The target was the polar-differentiation response regulator DivK from Oceanospirillaceae.

Target sequence: MSKKTILCIDDDSFTLAQIRDALESDYKLVCAVDPEVGLSLAVKRQPDLILLDVNMPGMNGLELADLLDKITMTSNIPVIFLSAFASPEIQERAEQLDAKAFLTKPCNGRYIKEMVAKFLETE

Starting minibinder: QEDEDEDDEELAAERRHRKAIFILAKRLAYLEKMMEIFKEAGDYRAWYRARRRYEILFEIYQDLAEEQ

Computed backbone of the complex, before any changes:
């Protein structure tokens, strides 16, 4: 009926295009290229899920996820991280932040769609 | 009993709220410093972008701090 809303926070236009291609038909997408804009949209739009790039200039995605977790209005929004690489250190820090999943870029559209649906169905 | 459980969750939420305010204040100070750096360098595009990001973050900070 009404589509679930997904907020994608990523400064890479290529990644945003891939995500839009994969998800736009099934979900309402809101996109931000700056972490501060992304935080504002998370608060104001109350998305059902956040796709969050780890490597952003200024405030990295792990720091932003930590902030989202501490703000009552956004603390229950599930986060899936996107990263160009999946080092053990980054995965460990994502786990400490209770991330739902960690996806490696470049993103497989079918896999992104399956992972998003999985967490939206279980929440 | 039920009131006690709700009070514990409420207290935990208040602690997270205070930590969020602290983190936001640190990020605002960082952006303010970056604006000073860009201004001294004459990089007006970078300065303006940092200012916009500061203004957006400051609004969130004000809203959360107002609840204290």
């Amino acid at each position: 009926m009404s589509k679930k809303t997904i907020l994608c926070i990523d400064d890479d236009s290529f990644t945003l295009a891939q995500i839009r291609d994969a998800l736009e038909s099934d979900y309402k997408l809101v996109c931000a290229v700056d972490p501060e804009v992304g935080l504002s949209l998370a608060v104001k739009r109350q998305p059902d899920l956040i796709l969050l790039d780890v490597n952003m200039p200024g405030m990295n995605g792990l720091e932003l996820a930590d902030l989202l977790d501490k703000i009552t209005m956004t603390s229950n929004i599930p986060v899936i991280f996107l990263s160009a690489f999946a080092s053990p250190e980054i995965q460990e820090r994502a786990e400490q932040l209770d991330a739902k999943a960690f996806l490696t870029k470049p993103c497989n559209g079918r896999y992104i769609k399956e992972m998003v649906a999985k967490f939206l169905e279980t929440e | 009993q039920e009131d006690e459980d709700e009070d514990d969750e409420e207290l935990a939420a208040e602690r997270r709220h205070r930590k969020a305010i602290f983190i936001l204040a640190k990020r605002l100070a960082y952006l303010e410093k970056m604006m000073e750096i860009f201004k001294e360098a004459g990089d007006y595009r970078a300065w303006y972008r940092a200012r916009r990001r500061y203004e957006i973050l400051f609004e969130i900070y004000q809203d959360l701090a107002e609840e204290q």

All structures and binding effects described here were computed, not measured.

Trial 1 combined R16I, R53M and L64E. If tested, this variant should come out far behind the starting design, which remained the incumbent. Binder Arg16 had rested against target Lys70 and binder Leu64 against target Ile71, while binder Arg53 had touched target Asp34 and formed a salt bridge with Glu36. The variant could not be placed reliably on the target. Losing a charge pair and putting a carboxylate beside an isoleucine were both plausible costs, but the trial did not separate them.

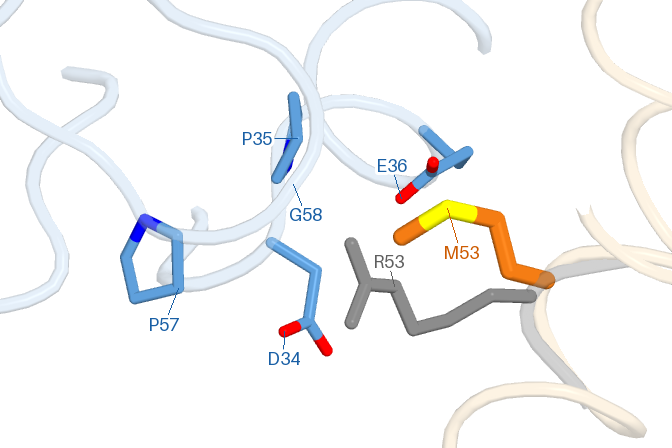
R53M laid onto the earlier design's pose, with the old side chain in gray, the new one in orange and target residues, including Asp34 and Glu36, in blue. Throughout, dashed lines are the polar contacts of just the one model drawn; the text follows the consensus of the predictions, so the two can differ.

Trial 2 made E59T in the binder's second helix, with a neutral predicted influence on binding. Binder Glu59 had formed a salt bridge with target Lys44, whereas the shorter, uncharged threonine found no lasting partner. Elsewhere, binder Tyr30 came into contact with target Gly58. Either the bridge was worth little or the new contact offset its loss. The mutation was not kept.

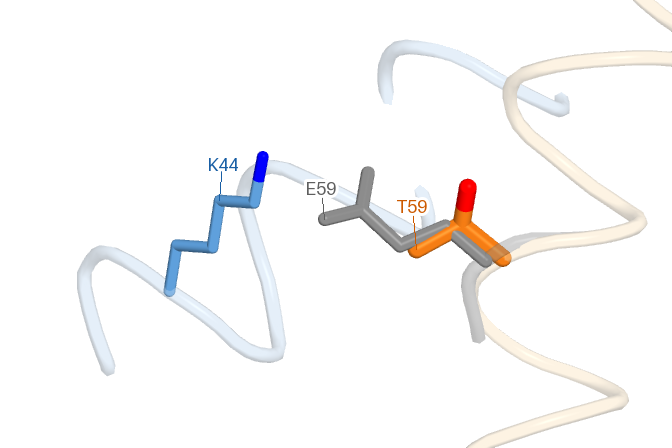
E59T beside target Lys44.

Trial 3 logged I60N, and predicted affinity worsened sharply. Binder Ile60 had sat against target Leu39 and Ser40, and with asparagine there was no dependable model of the complex. A polar amide was probably a poor substitute for hydrocarbon beside the target leucine, where it would have to shed water with little in return.

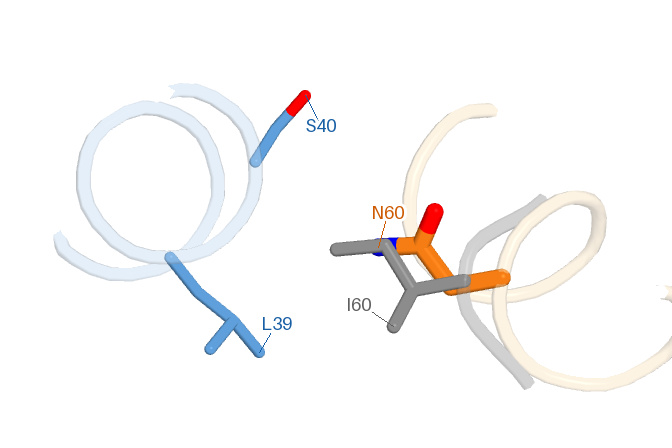
I60N laid onto the earlier design's pose, with target Leu39 and Ser40.

Trial 4 introduced A20Y, which would be expected to finish far behind the incumbent in a test. Ala20, on the binder's first helix, had lain against target Lys70. The tyrosine variant had no convincing bound arrangement. Since a side chain as short as alanine already reached the target, there was probably too little room for an aromatic ring.

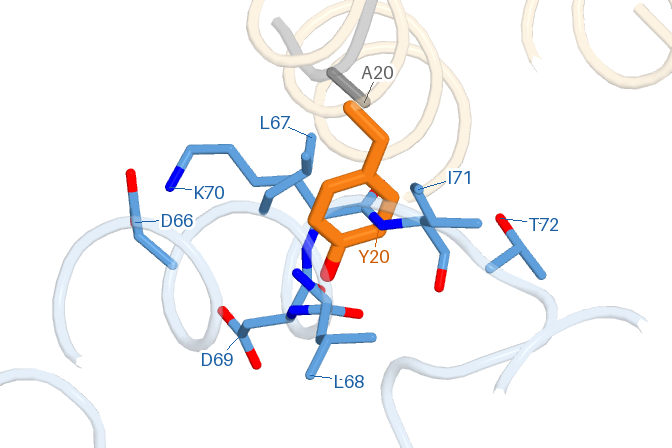
A20Y laid onto the earlier design's pose, with target Asp66 through Thr72, including Lys70.

Trial 5 placed R27Q in the binding region, where it was predicted neither to favor nor to disfavor binding. Binder Arg27 had leaned on target Met59 and paired with target Glu63. Glutamine kept the methionine contact and gave up the salt bridge, while binder Tyr30 again met target Gly58. A positive charge therefore seemed dispensable at this position. The incumbent stayed as it was.

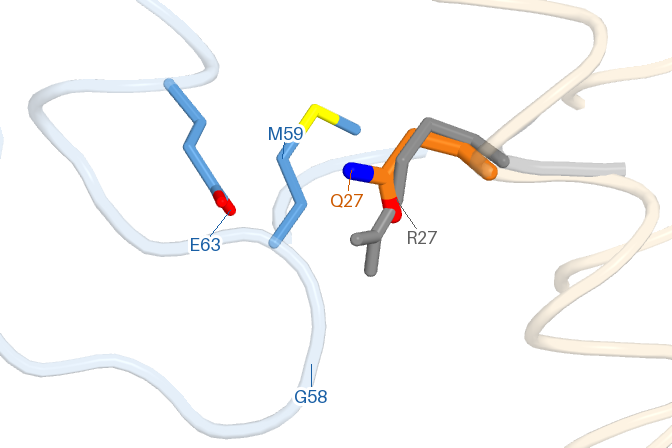
R27Q with target Gly58, Met59 and Glu63.

Trial 6 logged R53T, and computed affinity worsened. Binder Arg53 had reached across target Asp34 and Glu36, pairing its charge with the latter. The threonine variant's placement was too uncertain to read contacts from. A short side chain branched close to the backbone may have been unable to offer these acids a well-positioned polar group.

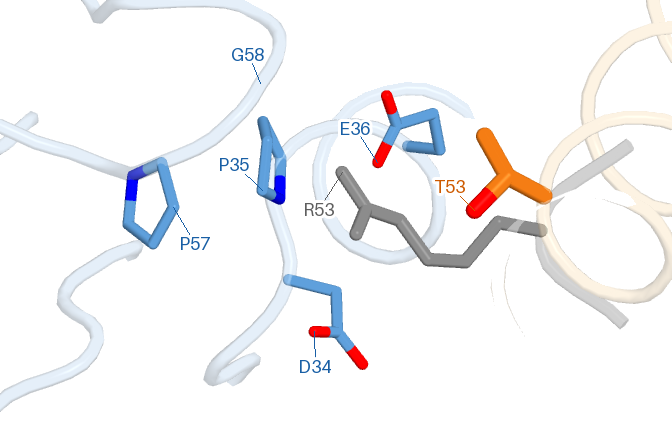
R53T near target Asp34, Pro35 and Glu36.

Trial 7 made L57M. If tested, it should fall behind the incumbent. Binder Leu57 had pressed against target Glu36, and no trustworthy pose emerged with methionine. Both side chains are hydrophobic, so the difference may have lain in leucine's branched shape and lower flexibility, though the contacts could not establish this.

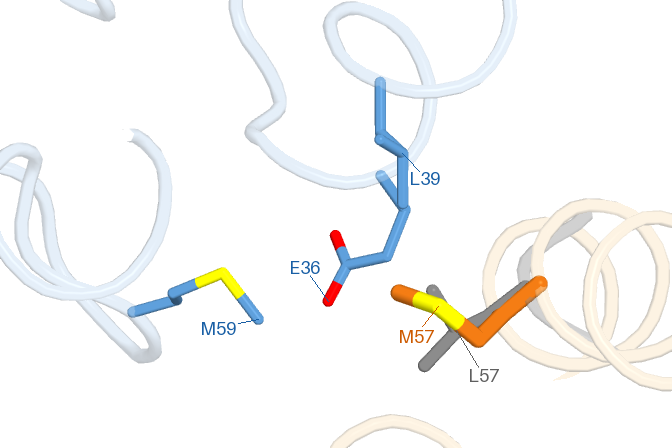
L57M with target Glu36, Leu39 and Met59.

Trial 8 put I23K into the binder's first helix and was predicted to disfavor binding. Binder Ile23 had nestled against target Leu67 and Lys70, but how the lysine variant would sit remained unresolved. The mutation brought a positive charge toward a nonpolar leucine and another lysine, making repulsion and the cost of burying a charge likely explanations.

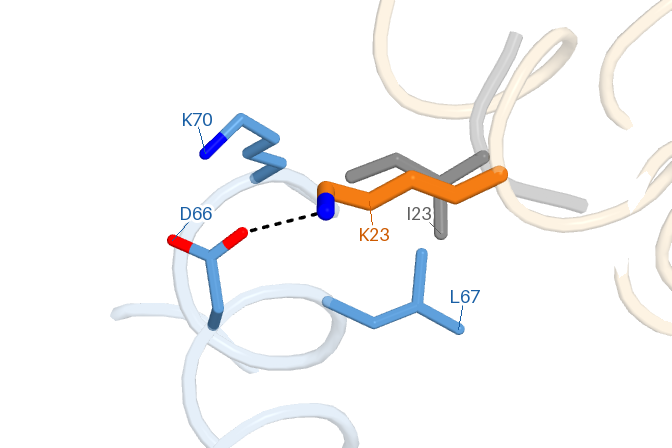
I23K with target Asp66, Leu67 and Lys70.

Trial 9 logged K19E, and predicted affinity improved. Binder residue 19 lay against target Lys70 both before and after, so the contacts alone did not account for the gain. Electrostatics offered a reasonable inference: two neighboring positive charges had become an opposite pair, which could help even though no salt bridge appeared in this model. K19E was carried forward in the new incumbent.

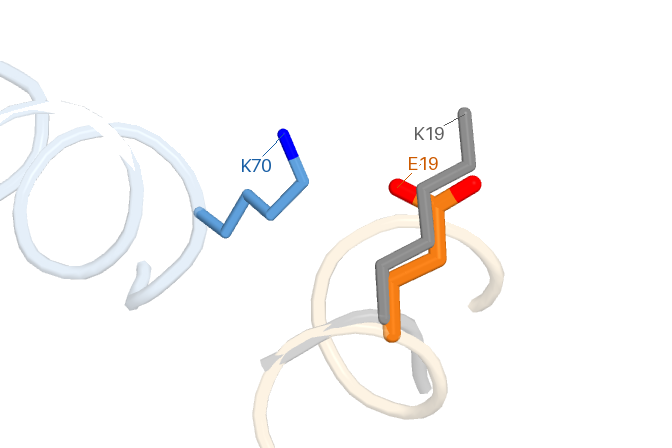
K19E beside target Lys70.

Trial 10 introduced R53E, which should come out far behind the K19E incumbent if tested. Binder Arg53 had contacted target Asp34 and bridged to Glu36, whereas the glutamate variant gave no credible complex. This charge reversal set a carboxylate next to those acids, probably replacing attraction with repulsion.

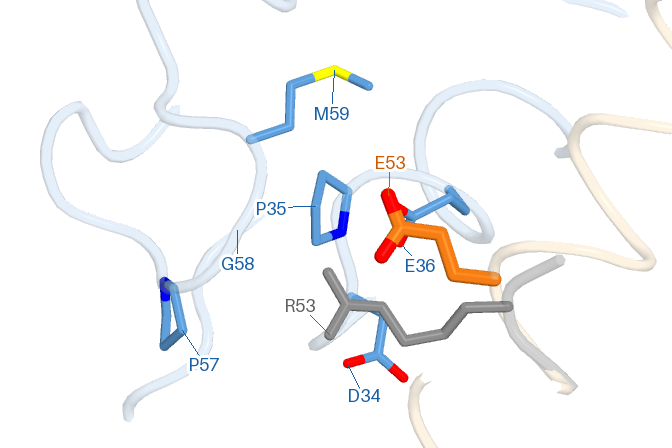
R53E laid onto the earlier design's pose, near target Asp34, Pro35 and Glu36.

Trial 11 combined A20L, I23L and L24I, which together disfavored binding in the prediction. Binder Leu20 kept alanine's contact with target Lys70 and also reached Ile71. Binder Leu23 met target Leu67 and Lys70 as isoleucine had, but binder Ile24 only grazed Leu67, against which leucine had packed. Binder Arg16 also lost target Lys70, and binder Leu64 lost target Ile71. Extra bulk at position 20 may have displaced its neighbors, which would fit A20Y, but no single mutation could be blamed.

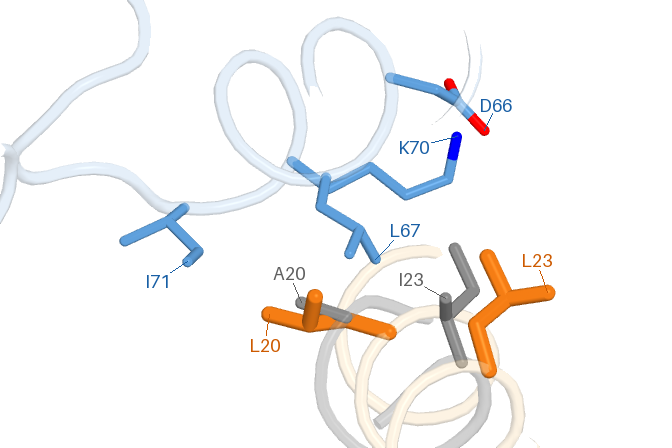
I23L and A20L with target Asp66, Leu67, Lys70 and Ile71.

Trial 12 logged R53I, and modelled affinity worsened. The binder's isoleucine still touched target Glu36, but arginine's salt bridge to that residue and its contact with target Asp34 were gone. Hydrocarbon alone appeared to serve this acidic patch poorly, since it offered the carboxylates neither a countercharge nor a hydrogen bond.

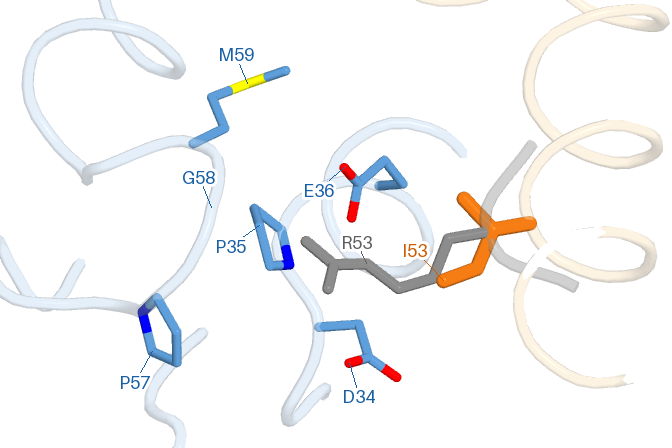
R53I with nearby target residues, including Asp34 and Glu36.

Trial 13 made R53Q. In a test, it should come out about level with the incumbent. The binder's glutamine lacked arginine's salt bridge but stayed against target Glu36 and formed a hydrogen bond with target Asp34. Set beside the threonine, glutamate and isoleucine results, this suggested that a neutral hydrogen-bond donor could replace the charge if it reached the acids. The incumbent retained Arg53.

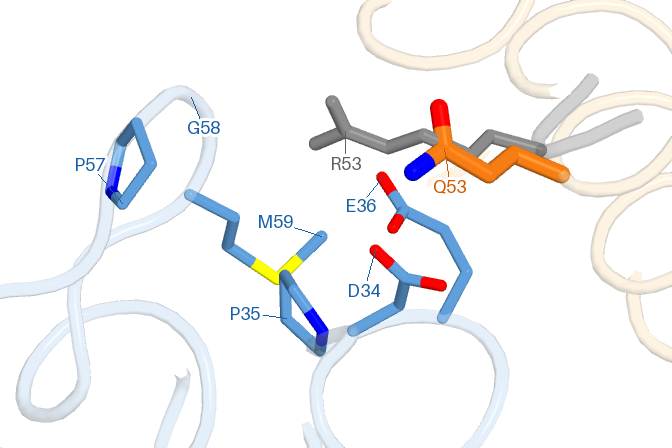
R53Q with nearby target residues, including Asp34 and Glu36.

Trial 14 placed I23Q in the binding region, with an essentially neutral computed influence on binding. Like isoleucine, binder Gln23 rested on target Leu67, and it made hydrogen bonds to target Asp66 and Lys70. These may have repaid the loss of hydrophobic surface. The position thus tolerated polarity, pointing to charge as the likelier problem with I23K. The mutation was not carried forward.

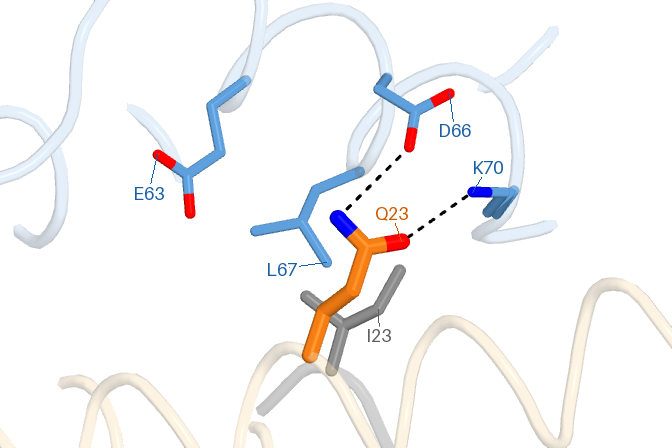
I23Q with target Glu63, Asp66, Leu67 and Lys70.

Trial 15 logged R27H, and predicted affinity improved greatly. In the incumbent's model, binder Arg27 had lain against target Met59 and donated a hydrogen bond to the backbone of target Gly58. Histidine kept only the methionine contact, so the contacts did not explain the gain. A compact ring may have fitted against Met59 at less cost in flexibility than either arginine or glutamine. R27H joined K19E in the incumbent.

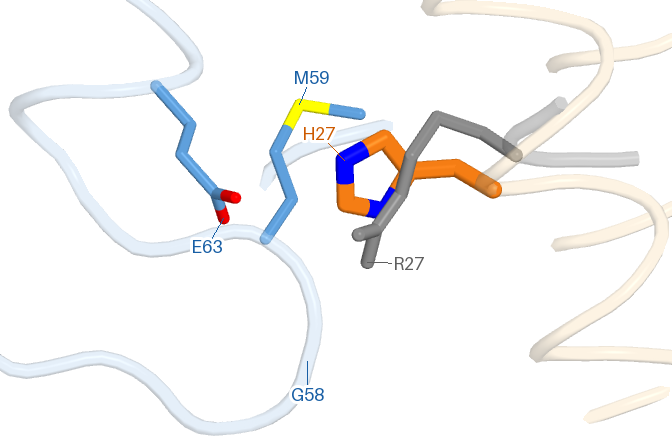
R27H with target Gly58, Met59 and Glu63.

Trial 16 combined I23M, R53N and I60V. If tested, this variant should come out ahead of the incumbent. Binder Met23 kept target Leu67 and Lys70 and extended to Asp66. Binder Asn53 stayed against target Asp34 and Glu36 without the salt bridges that arginine had made to both in the incumbent, and binder Val60 preserved the packing against target Leu39 and Ser40.

Elsewhere, binder Ala20 gained contact with target Lys70, and binder His27 settled against target Glu36 with a hydrogen bond. Binder Lys26 lost a salt bridge to target Glu63, and binder Ile56 parted from target Glu36. The smaller residue at 53 may have left Glu36 more available to the histidine, but the gain could be assigned only to the set. All three mutations were kept.

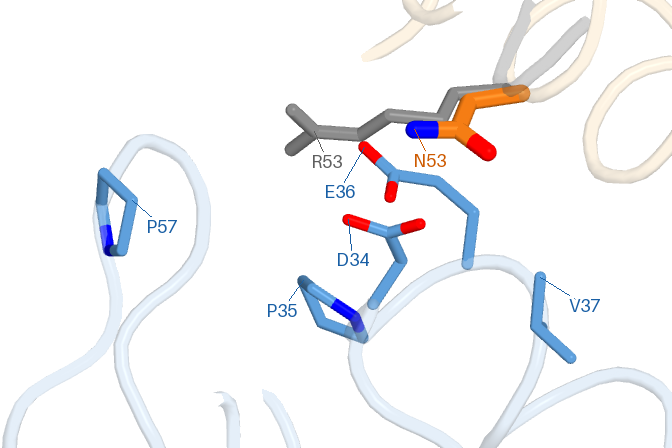
R53N near target Asp34, Pro35, Glu36 and Val37.

The best design overall carried K19E, I23M, R27H, R53N and I60V. Its interface was modelled with confidence, and it was predicted to bind far better than the starting design.

Final sequence: QEDEDEDDEELAAERRHREAIFMLAKHLAYLEKMMEIFKEAGDYRAWYRARRNYEILFEVYQDLAEEQ

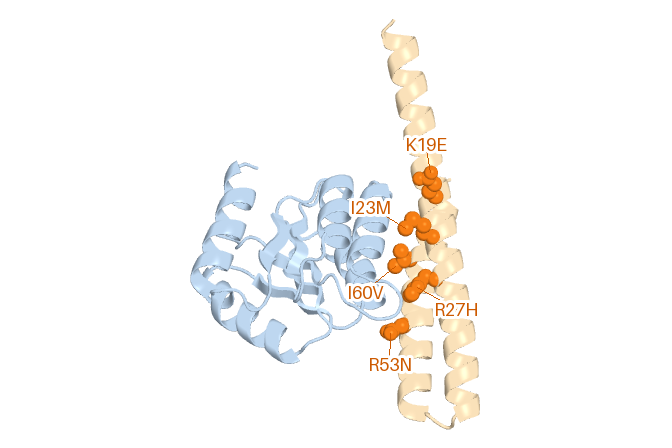
The whole final complex, with the target in pale blue, the binder in pale orange and the side chains that differ from the start as orange spheres.

The predictions favored a binder whose first helix covered target Leu67 and Lys70. At binder position 19, glutamate was preferred to lysine, and it formed a salt bridge with Lys70 in the final model. Position 20 did best as a small alanine. Position 23 suited an uncharged side chain able to lie on Leu67: isoleucine, glutamine or, as part of a combination, methionine. Histidine at binder position 27 gave the largest predicted gain of any single mutation, and ended up against target Glu36, Gly58 and Met59.

On the binder's second helix, the predictions favored arginine or an amide at position 53, facing target Asp34 and Glu36. They preferred leucine to methionine at 57, and a branched hydrophobic residue at 60 against target Leu39 and Ser40. The salt bridges from binder positions 27, 53 and 59 could each be given up with little predicted cost, so fit and suitable polarity seemed to matter more than any one of these charge pairs. The things to avoid were like charges facing each other (lysine at 19 or 23, glutamate at 53), bulk at 20, threonine or isoleucine at 53, and a polar residue such as asparagine at 60.